Researcher: The target is a bacterial copper amine oxidase-like N-terminal domain-containing protein.

Target sequence: MFIMLRKFSTMMLTAALLTGSVAATAAFAQTSPAPAPAVQQKIKVQLNGKEFPFPQEIVTENGVAYVNASTLAIALGGSAAWDSTTKSLLVAKDNKYALRMYENQNFAYKNGKETSVANPPRPVTGAVLVPLVFIAQELGAKVEYDAKTLTYKLSIPINS

Starting minibinder: SMFDGMSEGFKQAMAQYVRKNVTEHSREKIKDALKFIKDPMGFSAEDAARLFLFALGDDLTEEEKRIVEEVRRELSQ

Co-folded model of the target and the binder:
Amino acid sequence: MFIMLRKFSTMMLTAALLTGSVAATAAFAQTSPAPAPAVQQKIKVQLNGKEFPFPQEIVTENGVAYVNASTLAIALGGSAAWDSTTKSLLVAKDNKYALRMYENQNFAYKNGKETSVANPPRPVTGAVLVPLVFIAQELGAKVEYDAKTLTYKLSIPINS
Amino acid sequence: SMFDGMSEGFKQAMAQYVRKNVTEHSREKIKDALKFIKDPMGFSAEDAARLFLFALGDDLTEEEKRIVEEVRRELSQ
Repeated sequence: MFIMLRKFSTMMLTAALLTGSVAATAAFAQTSPAPAPAVQQKIKVQLNGKEFPFPQEIVTENGVAYVNASTLAIALGGSAAWDSTTKSLLVAKDNKYALRMYENQNFAYKNGKETSVANPPRPVTGAVLVPLVFIAQELGAKVEYDAKTLTYKLSIPINS
Repeated sequence: SMFDGMSEGFKQAMAQYVRKNVTEHSREKIKDALKFIKDPMGFSAEDAARLFLFALGDDLTEEEKRIVEEVRRELSQ
């Protein structure tokens, strides 16, 4: 029973993998052989003239670039915290700015006063995504976009 | 309370915020921080104090902890 497993199963697996690899590799390599895209340019971010990487690829939906909320907030001197109980994201800076936004809601609270947001936060596996331009501006950054290089250029006064 | 229902990740993010923004423990600074956590951030006075003490409790003197409790009571009115 398990004695037969020792030698024959290993040899059978090796032969099957080699045969399967040739045909299956060709089939899997061809399962979605759309015309190869030429070059897929990625959206980039610069902060005060320096390349600033995000942990996740920046995606655009309906013309809105979304980025990791905590990464953006920290880069601009603030903080972001996701509250799964209320389904809300709290963005704060300097004991002077607080914004609470809610998943799937266009209302928010800015410094405790009700306001509207066009694009709510988007919780995903391992992150909460927010609109890059909107949050950067709320945290005091100037935002410019270079469509030739797909680059968002963030400028914020820093005391260095 | 709401504090006990908060995720550890949320508590740690708030603690990072508090430690970054409260570097002096005068009554004025404690009051400013607790008011900001309470009203602009939308917490109760009790939860604001709990978040503050979660972040800084080991760094506060007994007098500073008493000030936190006094301010919490003041903000609960």

Modeller: All the structures and binding effects we discuss are computed predictions, not measurements.

Researcher: In the first round, can the binder's G5→S variant out-bind the starting design?

Modeller: Yes, it is predicted to, and it becomes the template, the best design so far, on which substitutions are made. This loop position hydrogen-bonds through its backbone to target T85 both before and after, so the contacts don't explain the gain. Serine is less flexible than glycine and may steady the loop.

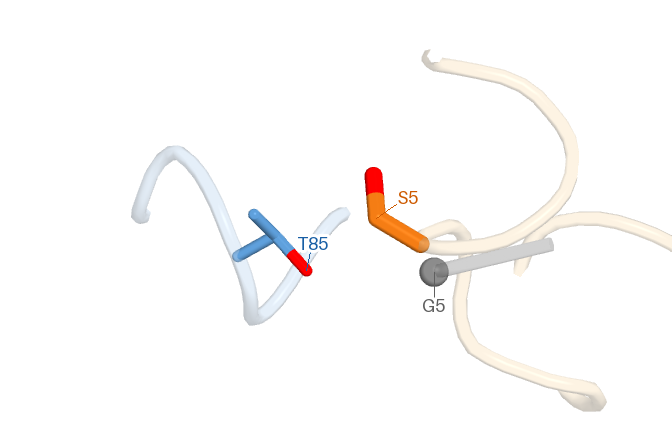
G5→S beside target T85, with the old side chain gray, the new one orange and target residues blue. Each close-up shows one of several predicted models, with close polar atoms joined by dashes; the text follows the consensus of the predictions, so the two can differ.

Researcher: F10→M: keep or toss, binding-wise?

Modeller: Toss; predicted binding worsens greatly. In the binder's first helix, F10 rests against target A81, W82 and D83. With methionine, no reliable bound arrangement emerges. A flexible chain may be a poor replacement for the flat ring in this particular fit, although both are hydrophobic.

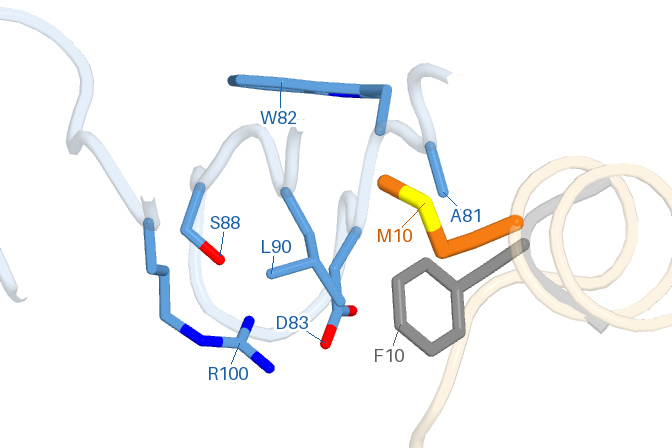
F10→M with target A81, W82, D83 and L90.

Researcher: Briefly: A13→N and binding?

Modeller: It is predicted to impair it severely. Binder A13, also in the first helix, touches target A81, and the asparagine variant cannot be placed with confidence. With the helix seated as it is here, a larger, polar side chain may not fit where the methyl group does.

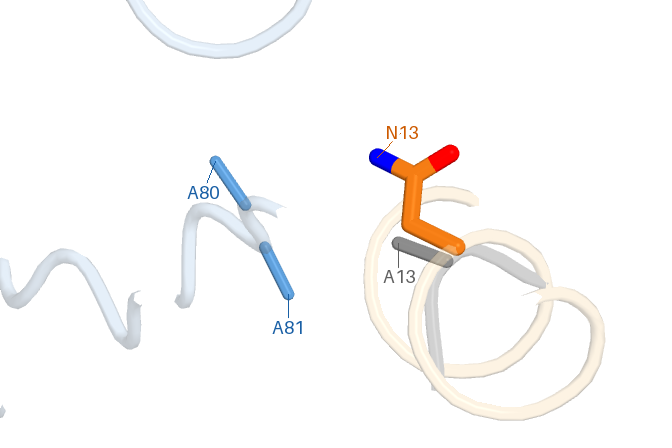
A13→N near target A80 and A81.

Researcher: Can the K20→A variant out-bind the template?

Modeller: No, it falls far short in the prediction. From the first helix, binder K20 lies against target G77 and hydrogen-bonds to its backbone. The variant has no dependable pose. Alanine has neither lysine's reach nor its donor group, so the helix probably loses a tether.

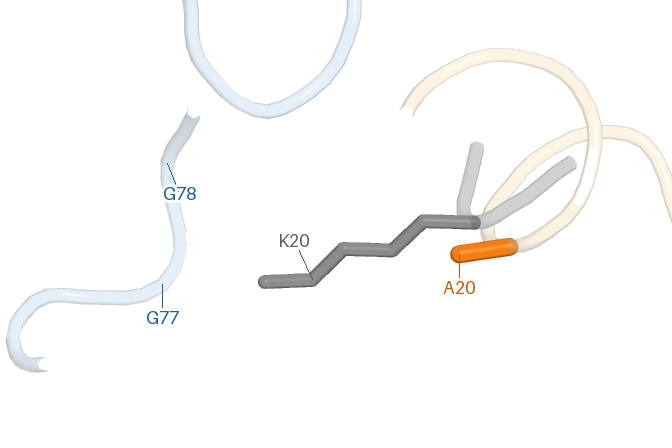
K20→A beside target G77 and G78.

Researcher: Keep or toss M6→W/A13→N?

Modeller: Toss; modelled binding is much worse. Binder M6, in the opening loop, has no consistent target contact in the template, while A13 meets target A81. The variant's placement is uncertain. A13→N alone already does comparable harm, so all we learn about tryptophan is that it offers no rescue.

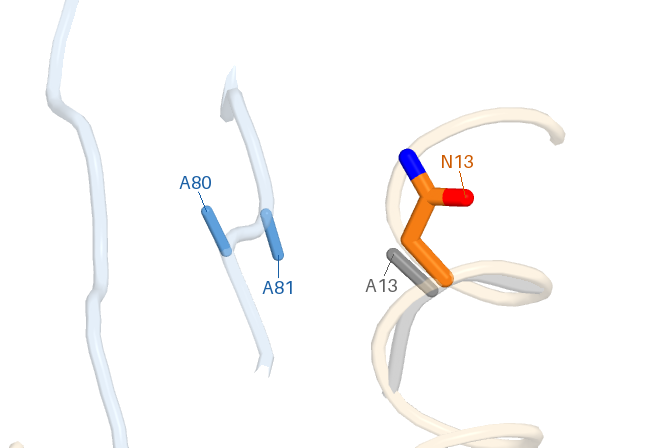
The A13→N part of the pair, with target A80 and A81.

Researcher: What does N21→L/A33→V do to binding?

Modeller: It is expected to weaken it sharply. Binder N21, in the first helix, hydrogen-bonds to the backbone of target D94, and A33, in the second, only grazes target N95. No convincing complex forms with the pair. Leucine's side chain cannot make that bond, and valine may crowd the target loop, but their effects can't be separated.

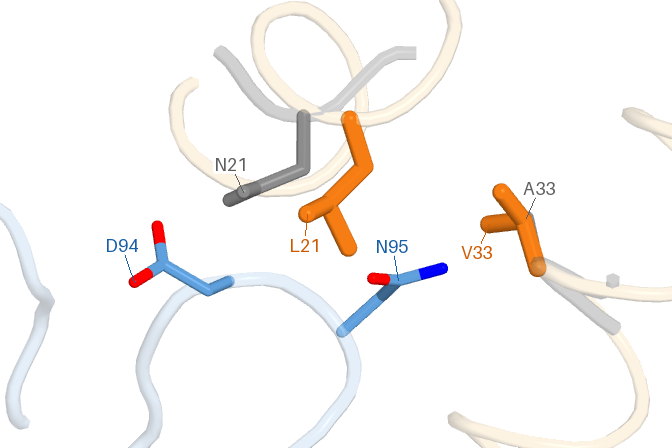
N21→L/A33→V with target D94 and N95.

Researcher: Can M41→F bind better than the template?

Modeller: No, its computed binding is far poorer. Binder M41, in the loop after the second helix, leans on target L90 while its backbone hydrogen-bonds to target R100. Phenylalanine leaves the pose unresolved. A rigid ring may fail to settle where the pliable methionine does, displacing the backbone too.

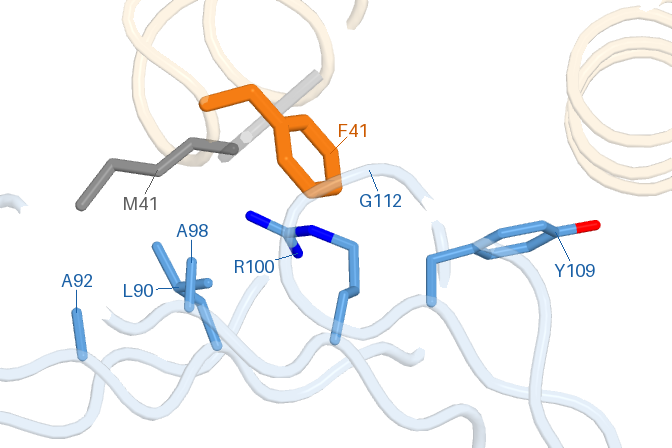
M41→F among target L90, A92, A98 and R100.

Researcher: S7→W: keep or toss?

Modeller: Toss; predicted binding drops steeply. Binder S7, in the opening loop, just brushes target W82 and S84, and the variant has no trustworthy placement. Such light contacts explain little, though tryptophan may be too bulky for this edge of the interface.

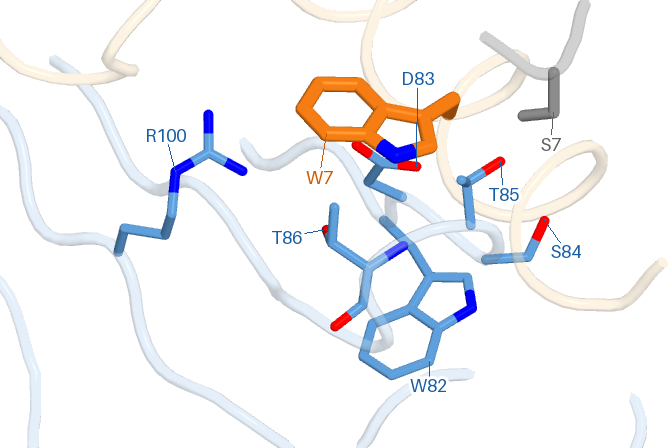
S7→W near target W82, D83, S84 and T85.

Researcher: Briefly: F10→D/A13→N and binding?

Modeller: It improves predicted binding greatly, and both substitutions join G5→S in the template. The binder shifts its pose. Where F10 lay across target A81, W82 and D83, D10 touches A81 and hydrogen-bonds to the W82 backbone. Binder position 13 leaves target A81 for I74, and its backbone bonds to target S79.

Elsewhere, binder M2 gains contact with target D83, L90 and R100. Packing is lost between binder M14 and target L90, binder Y17 and target N95, and binder K20 and target G77.

Researcher: How does that square with A13→N alone?

Modeller: Adding F10→D turns that poor variant into a favored one, perhaps because trading the ring for a short hydrogen-bond acceptor lets the helix settle where asparagine fits. F10→D never appears alone, so we can't say whether it would help without N13.

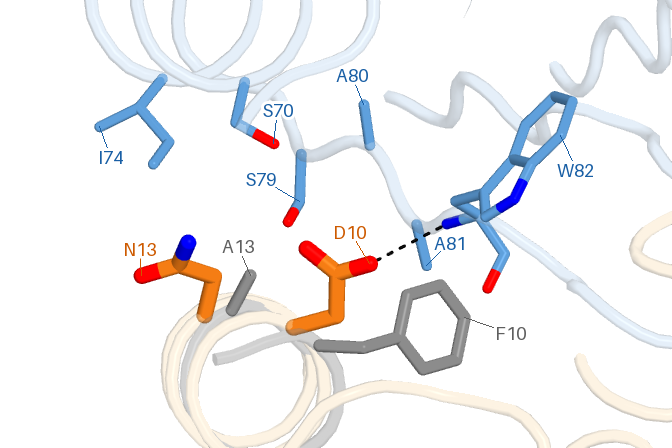
F10→D/A13→N with target I74, S79, A81 and W82, the old binder overlaid on the new pose.

Researcher: Can M6→Y/P40→V out-bind this new template?

Modeller: No, it is predicted to fall well behind. Binder M6 now sits against target A81, and P40, in the loop after the second helix, against target A98 and N111. The variant finds no clear docking position. Tyrosine may be too large, or losing proline may loosen its loop; either could be responsible.

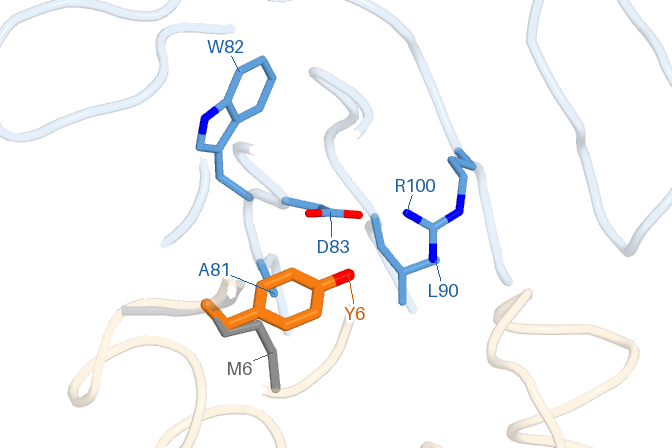
The M6→Y part of the pair, with target A81, W82 and D83.

Researcher: D10→S/M14→Y: keep or toss, binding-wise?

Modeller: Toss; computed binding worsens greatly. Binder D10 touches target A81 and bonds to the W82 backbone, while M14, a helical turn along, covers target S79, A80 and A81. The pair yields no reliable pose. Serine may not reach the backbone, and tyrosine may crowd the strand, but neither is tested alone.

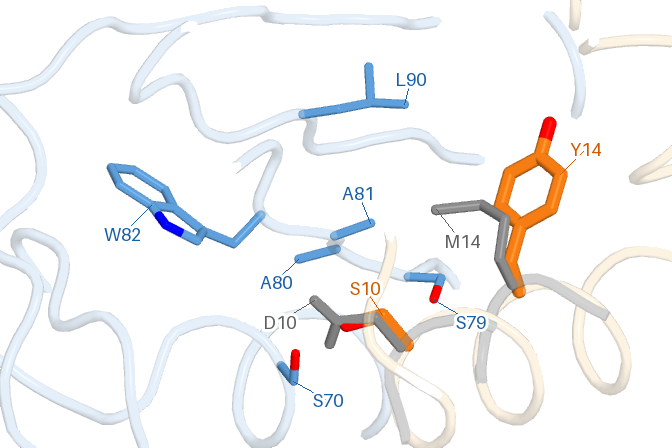
D10→S/M14→Y with target S79, A80, A81 and W82.

Researcher: And the effect of M6→S on binding?

Modeller: A large predicted loss. Binder M6 rests on target A81, whereas serine hydrogen-bonds to the backbone of target W82. Binder M2 picks up contact with A81, and binder M14 loses target A80. The new bond apparently doesn't repay the lost nonpolar packing, possibly because polar groups must give up water to pair with each other.

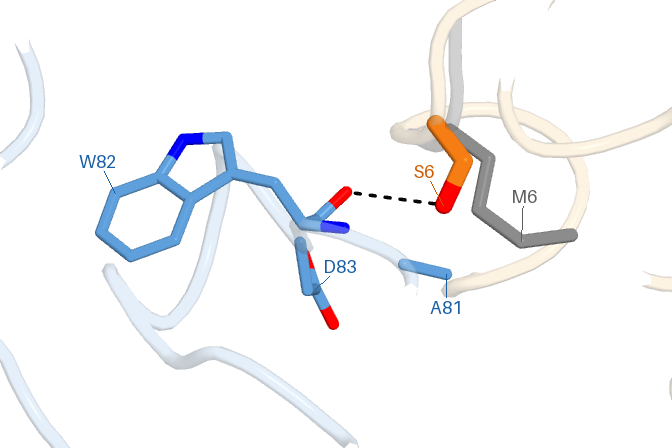
M6→S beside target A81, W82 and D83.

Researcher: Can M2→D/N13→G out-bind the template?

Modeller: No, it falls far short as modelled. Binder M2, in the opening loop, lies against target D83, L90 and R100, while binder N13 meets target I74 and S79. The variant can't be confidently positioned. Aspartate could be repelled by D83 and suits L90 poorly, while glycine removes the side chain near I74 and may weaken the helix. Their shares of the loss are unknown.

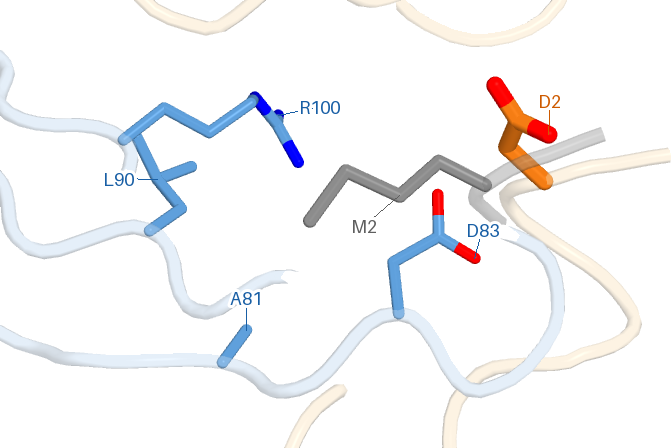
The M2→D part of the pair, with target D83, L90 and R100.

Researcher: Keep or toss M2→F/M41→Y?

Modeller: Toss; expected binding is much weaker. Both binder methionines touch target L90, and M41 also reaches target A92 and bonds through its backbone to target R100. With the aromatics, no settled complex emerges. Rings may overcrowd this patch, which would agree with M41→F on the earlier template, though neither substitution is isolated here.

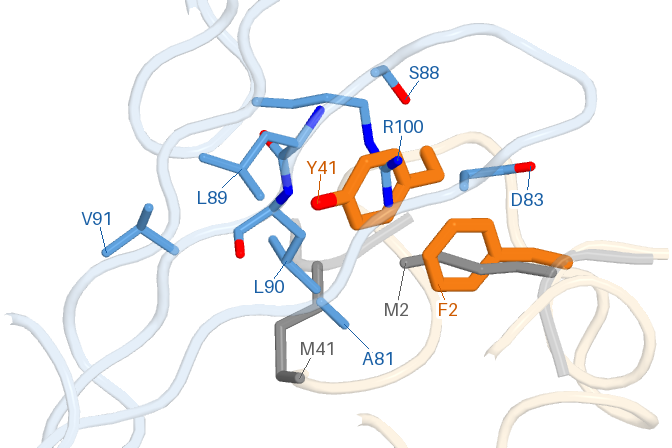
M2→F/M41→Y around target D83, L90 and R100.

Researcher: Briefly: N13→H/F43→D and binding?

Modeller: It impairs predicted binding severely. Binder N13 nestles against target I74, and binder loop residue F43 against target L90. The variant's pose is uncertain. Placing a charge against leucine is probably costly, and histidine may fit poorly beside I74, but the pair doesn't tell us which matters.

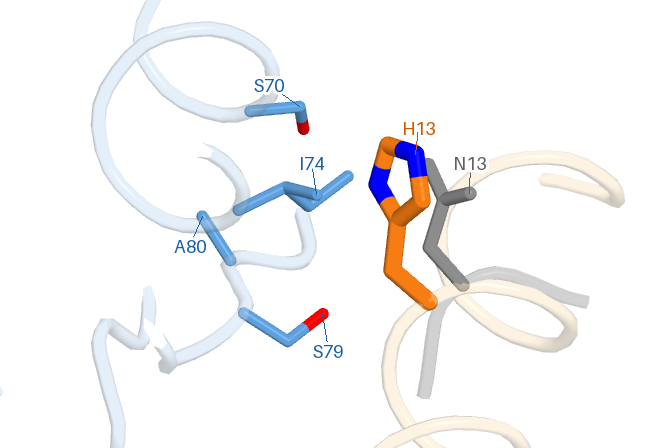
The N13→H part of the pair, with target S70, I74, S79 and A80.

Researcher: Can the N21→H variant out-bind the template?

Modeller: No, it is predicted to fall short. Asparagine and histidine both touch target D94 and N95, and binder M2 gains contact with target A81. These contacts don't account for the decline.

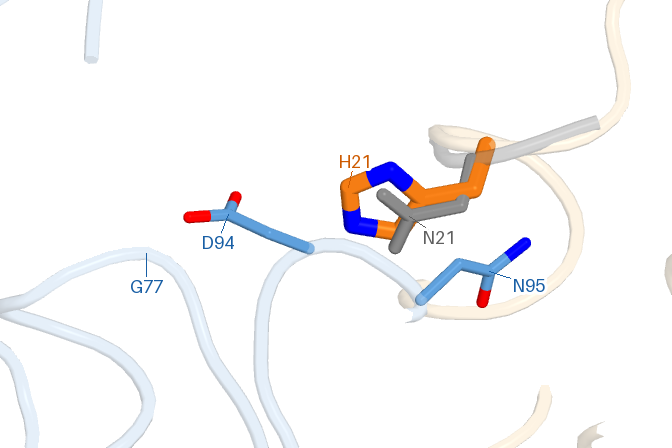
N21→H with target G77, D94 and N95.

Researcher: Which design is best overall?

Modeller: The one carrying G5→S/F10→D/A13→N. It is predicted to bind far better than the start, with a confidently modelled interface.

Its sequence: SMFDSMSEGDKQNMAQYVRKNVTEHSREKIKDALKFIKDPMGFSAEDAARLFLFALGDDLTEEEKRIVEEVRRELSQ

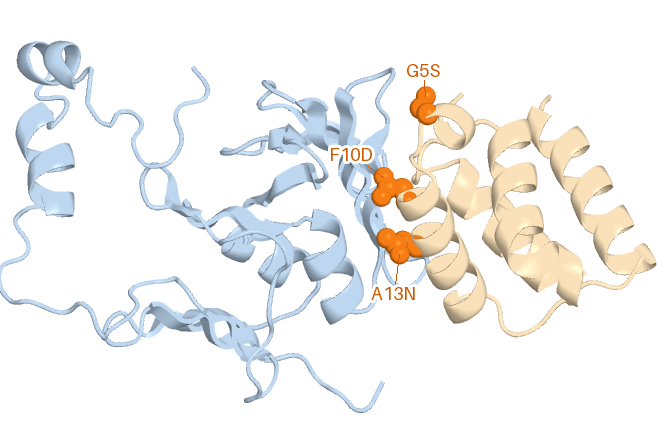
The whole final complex, with the target pale blue, the binder pale orange and side chains that differ from the start as orange spheres.

Researcher: What does this target want from a binder?

Modeller: The predictions favor nonpolar cover over the target's strands: binder M2, M41 and F43 around target L90, and binder M6 and M14 on target A81. They also favor hydrogen bonds to exposed target backbone, with a short acceptor, binder D10, at target W82 and a long donor, binder K20, at target G77. Binder N13, against target I74 and S79, is favored only alongside D10, so carry them together. Serine is preferred to glycine at binder position 5, which ends up bonding to target D83, S84 and T85.

Around target N95, the binder's aromatic Y17 and F36 provide broad contact, though no round tests them, and asparagine is preferred to histidine at binder position 21.

The predictions argue against shortening binder K20 to alanine, trading M6's packing for serine's hydrogen bond, and, at least in the earlier pose, placing bulky rings at binder positions 7 or 41. Less certainly, since the evidence comes from paired substitutions, they discourage new aromatics at binder positions 2, 6, 13 and 14, and acidic side chains beside target L90.